# Substitutions in a minibinder against an AtpZ/AtpI family protein

The target was an AtpZ/AtpI family protein from Prevotellaceae.

Target sequence: MTAREDREKEKTSRETLGKFFYDLAKANFTTNVAGCILSMVMKEKYDDGMLWGLLSFGLASTAILAYVGFRILKK

Starting minibinder sequence: SKKIRVLEAAVKALKEAKKEGKVDAKKIIKAVKKAFDEDPEPDEDAELVYLGIAILAIGIEIWSKVFPEEAKVQLDQVIEATENQLAFNEAQN

Nothing was tested at the bench, so all structures and effects on binding are computed predictions.

## T82R

T82R, in binder helix 4, was predicted to be tolerated, and the starting design remained the reference. Threonine and arginine both only grazed target Phe20, suggesting that this position contributed little.

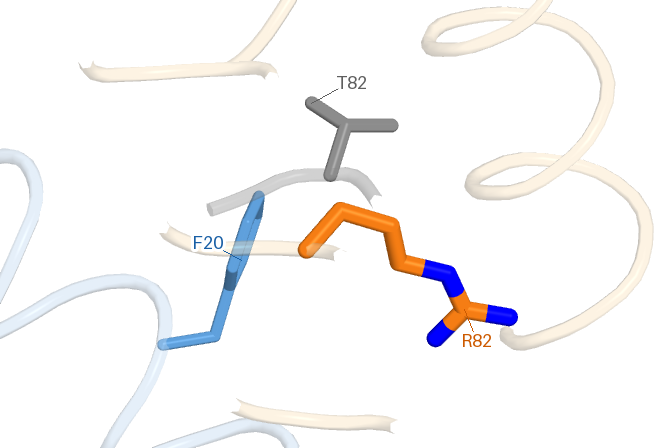
T82R beside target Phe20, with the old side chain in gray, the new one in orange and the target in blue. These views use one predicted model apiece and draw its polar contacts as dashes; the text follows the consensus of the predictions, so the two can differ.

## V78H

V78H, also in helix 4, was predicted to be damaging and was dropped. Valine had rested against target Leu24. A larger, polar ring may fit poorly there, although the variant could not be positioned reliably enough to tell.

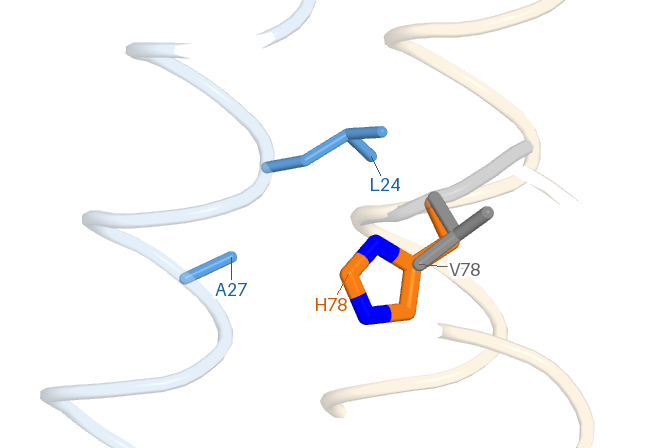
V78H with target Leu24 and Ala27.

## E44W

The helix 3 substitution E44W was predicted to be neutral and was not kept. Glutamate had formed a salt bridge with target Lys75, whereas tryptophan found no lasting partner. That charge pair therefore appeared dispensable.

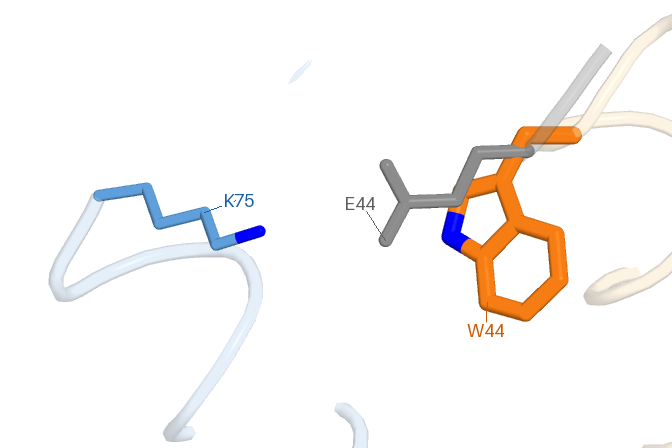
E44W near target Lys75.

## Q74L

Q74L, in helix 4, was predicted to be advantageous and became the reference. Glutamine had hydrogen-bonded to target Asn28 and leaned on Thr31. Leucine gave up the bond and lay against both Ala27 and Thr31 of the target, whose methyl groups probably suited a nonpolar partner. Binder Leu56 now also reached target Asn28.

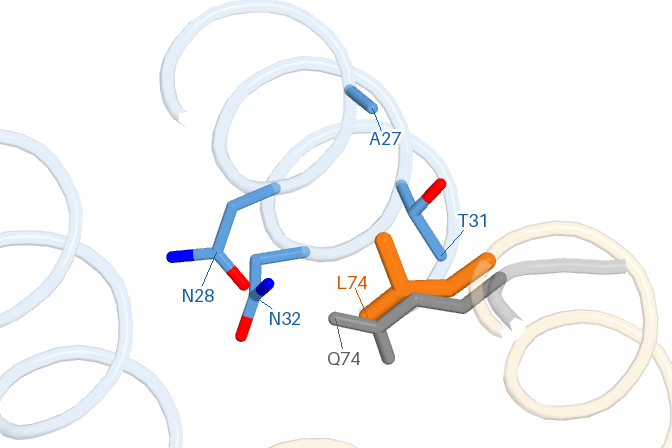
Q74L among target Ala27, Asn28, Thr31 and Asn32.

## Q85Y

Further along helix 4, Q85Y was predicted to be damaging, so the reference stood. Glutamine had fitted against target Thr16, Leu17 and Phe20. Tyrosine added a hydrogen bond to target Ser13 but lost Phe20, while binder Lys3 lost its own bond to that serine. The new bond apparently did not repay these losses.

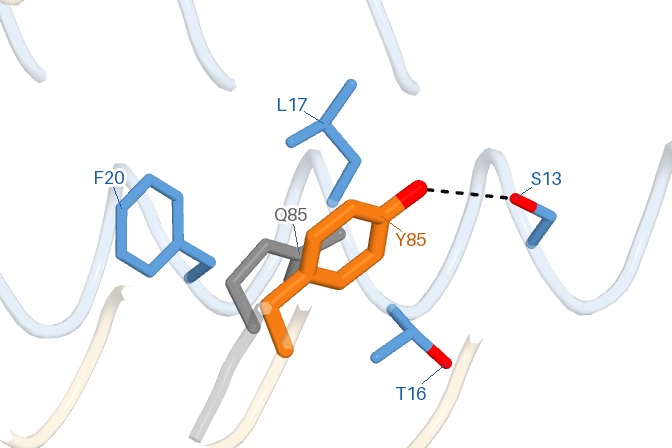
Q85Y with target Ser13, Thr16, Leu17 and Phe20.

## L48V and L74Y

Combining L48V in helix 3 with L74Y in helix 4 was predicted to be severely damaging, and neither was retained. Binder Leu48 had covered target Phe21, Val68 and Ile72, and binder Leu74 had met Ala27 and Thr31. Valine may have been too short or tyrosine too bulky, but the variant gave no dependable binding geometry and the effects could not be separated.

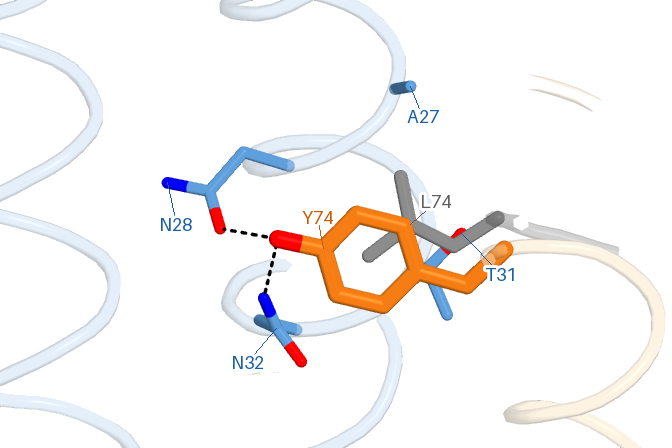
L74Y with target Ala27, Asn28, Thr31 and Asn32.

## K3M

In helix 1, K3M was predicted to be advantageous and joined Q74L in the reference. Lysine's hydrogen bond to target Ser13 gave way to methionine packing against target Leu17. Binder Val49 also gained contact with target Phe20 and Phe21. Better coverage of this hydrophobic patch plausibly outweighed the packing lost elsewhere along helix 3.

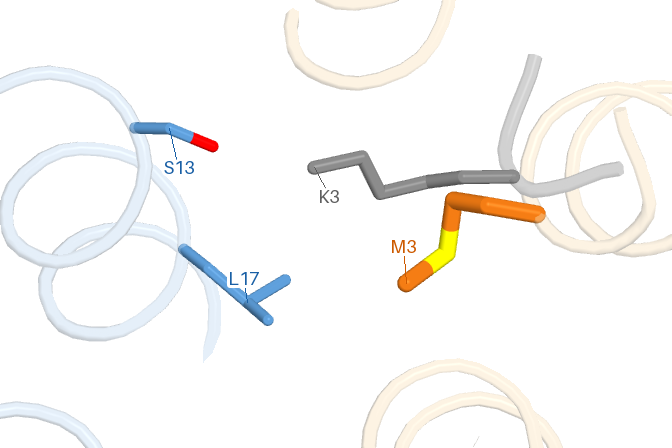
K3M beside target Ser13 and Leu17.

## I55K

I55K, in helix 3, was predicted to be damaging and was discarded. Isoleucine had touched target Ser61, and lysine reached both Ser61 and Ile64. The likely cost was placing a charge in largely nonpolar surroundings without an acidic partner. Binder Ile58 also lost contact with target Phe57.

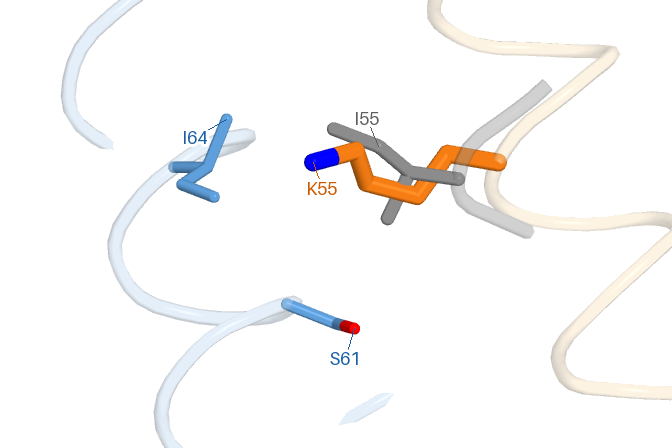
I55K against target Ser61 and Ile64.

## V73L

The prediction for V73L, in helix 4, was essentially no change, leaving the reference in place. Valine had only skimmed target Thr31 and leucine made no consistent contact, so the extra carbon apparently had nothing to engage.

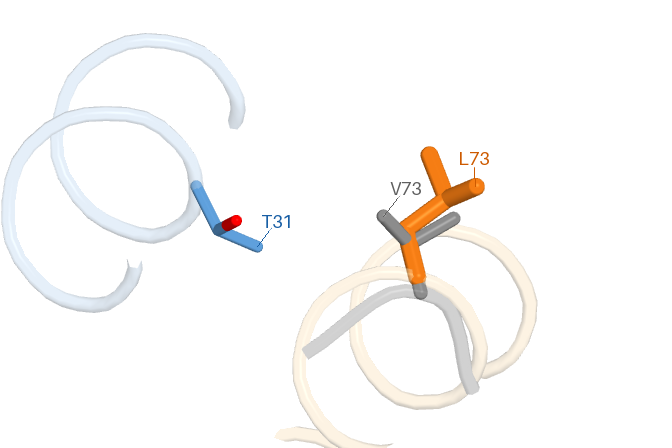
V73L near target Thr31.

## D45I and V73S

Together, D45I in helix 3 and V73S in helix 4 were predicted to be strongly damaging, and both were dropped. Isoleucine preserved aspartate's contact with target Leu17 but lost its salt bridge to Arg14, and binder Leu48 parted from target Ile72. Serine, like valine, hardly reached target Thr31. The lost charge pair may have mattered, or serine may have weakened the binder's own fold; this variant could not distinguish the two.

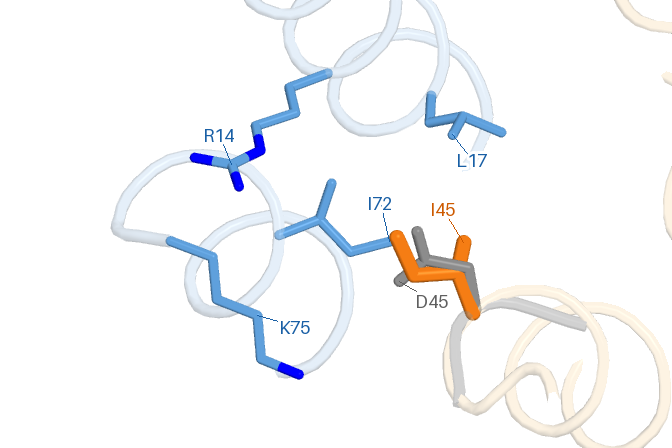
D45I with target Arg14, Leu17, Ile72 and Lys75.

## E70L

E70L, early in helix 4, was predicted to be tolerated but was not adopted. Glutamate had brushed target Thr31, whereas leucine settled on Ala34. Binder Phe67 gained packing while binder Trp63 and Val66 lost some, so the changes may have cancelled out.

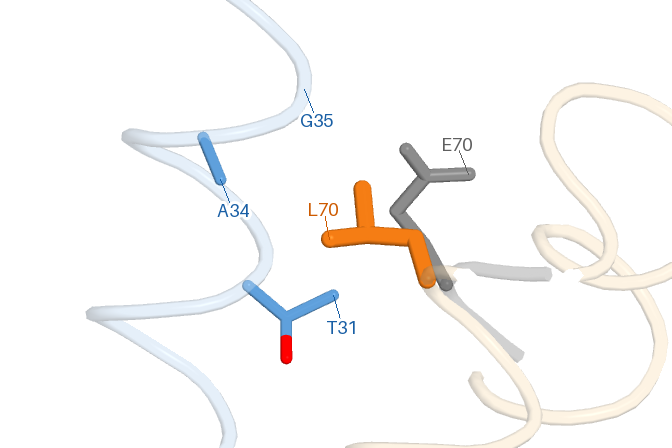
E70L with target Thr31, Ala34 and Gly35.

## E70R

At the same position, E70R was predicted to be neutral, and the reference kept glutamate. Arginine lay against target Gly35 in place of the marginal Thr31 contact. With acidic, nonpolar and basic residues faring alike, the site seemed permissive.

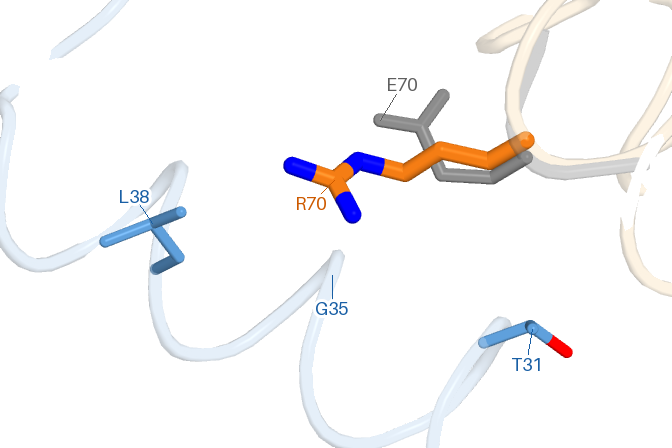
E70R with target Thr31, Gly35 and Leu38.

## G59N and I62M

The helix 3 pair G59N and I62M was predicted to be advantageous, and both entered the reference. Glycine had scarcely reached target Phe57, while asparagine packed against Asn28 and Phe57 and hydrogen-bonded to Ser61. Methionine kept isoleucine's contact with target Leu54 and extended to Phe57. The pair probably filled spare room while satisfying a target hydroxyl group, though neither substitution could be credited alone.

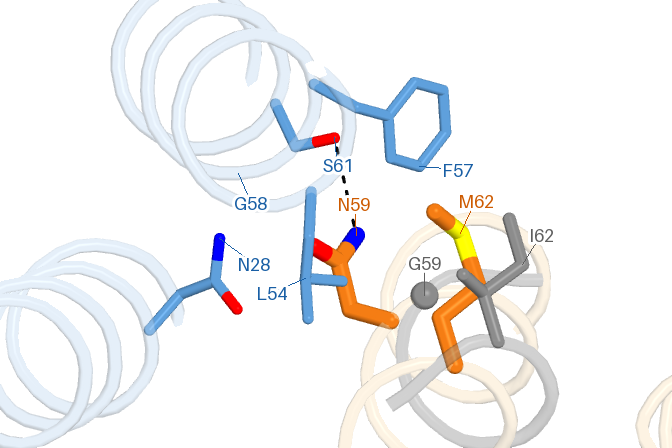
G59N and I62M among target Asn28, Leu54, Phe57, Gly58 and Ser61.

## M3V and L74V

M3V in helix 1 with L74V in helix 4 was predicted to be highly damaging, and the reference was unchanged. Unlike methionine, binder Val3 had no stable contact with target Leu17. Binder Val74 still met target Ala27 and Thr31, but nearby binder Gln77 lost Ala27. Valine's shorter reach and weaker preference for helices could have mattered at either site.

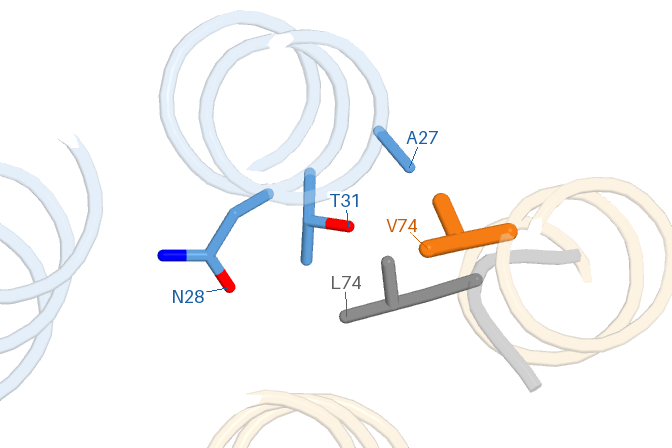
L74V beside target Ala27, Asn28 and Thr31.

## N59Y

N59Y, in helix 3, was predicted to be damaging and was set aside. Tyrosine kept asparagine's contacts with target Asn28 and Phe57, spread onto Thr31, Leu54 and Gly58, and hydrogen-bonded to Asn32 instead of Ser61. Meanwhile, binder Trp63 lost its packing against target Asn32, and binder Phe67 left target Gly35. The ring seemed to win its wider footprint by crowding its neighbors.

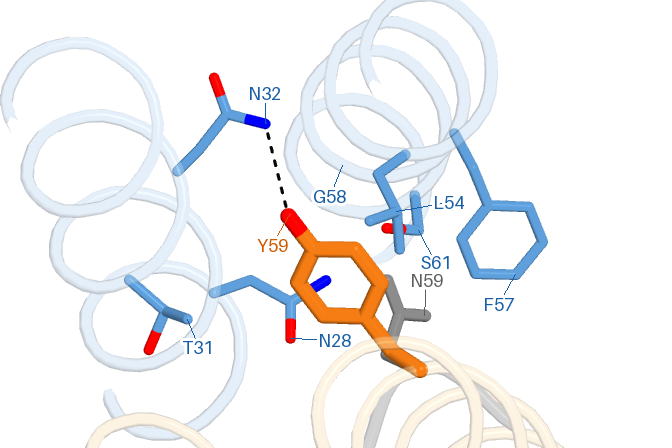
N59Y among target Asn28, Thr31, Asn32, Leu54, Phe57, Gly58 and Ser61.

## D45R

The charge reversal D45R, in helix 3, was predicted to be tolerated and was not carried forward. In this reference, aspartate touched target Leu17 but no longer paired with Arg14. Arginine kept the Leu17 contact and formed a salt bridge with target Glu10. With both charges available nearby on the target, either charge may be acceptable here.

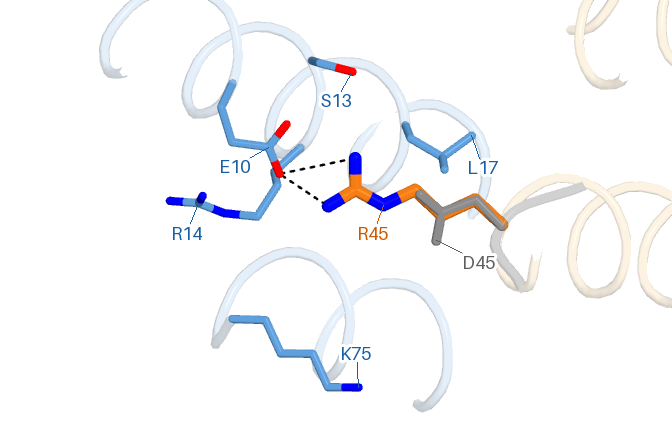
D45R with target Glu10, Ser13, Arg14, Leu17 and Lys75.

## Final design: K3M, G59N, I62M and Q74L

The best design carried these four substitutions. Together they were predicted to be highly advantageous over the start, and the interface was modelled with confidence.

Final sequence: SKMIRVLEAAVKALKEAKKEGKVDAKKIIKAVKKAFDEDPEPDEDAELVYLGIAILAINIEMWSKVFPEEAKVLLDQVIEATENQLAFNEAQN

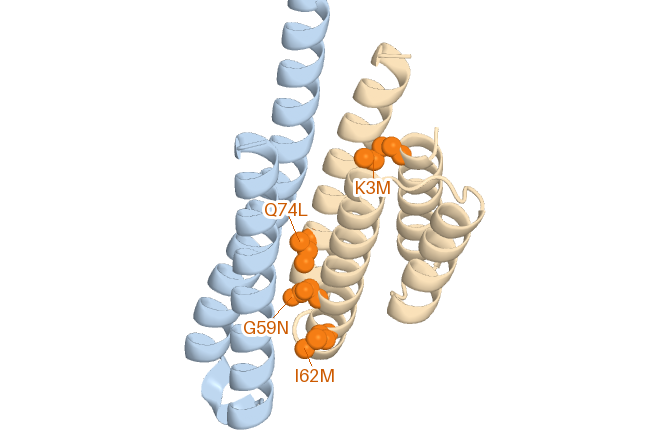
The whole final complex, with the target in pale blue, the binder in pale orange and the side chains changed from the start as orange spheres.

## What this target wants from a binder

The predictions favored a mostly hydrophobic face built from binder helices 3 and 4. On helix 3, Leu48 and Val49 together covered target Phe20, Phe21, Val68 and Ile72, and Leu56 met target Leu24 and Leu65. Binder Met62, Trp63 and Val66 gathered around target Leu54. Of these, only positions 48 and 62 were varied, so support for the others came from modelled contacts alone.

The clearest preferences were for medium-sized nonpolar side chains: leucine at binder position 74 against target Ala27 and Thr31, and methionine at position 3 against target Leu17. Position 59 favored a compact polar residue able to bond to target Ser61, in company with a flexible methionine at 62. Valine at 78, isoleucine at 55 and glutamine at 85 were each preferred to the alternative tried. Positions 44, 70 and 82 accepted very different side chains, and 45 accepted either charge.

The predictions disfavored rings at binder positions 59, 78 and 85 and lysine at 55, even where these added contacts. They weighed most heavily against L48V with L74Y, D45I with V73S, and M3V with L74V, although each substitution's share of the damage remained unresolved.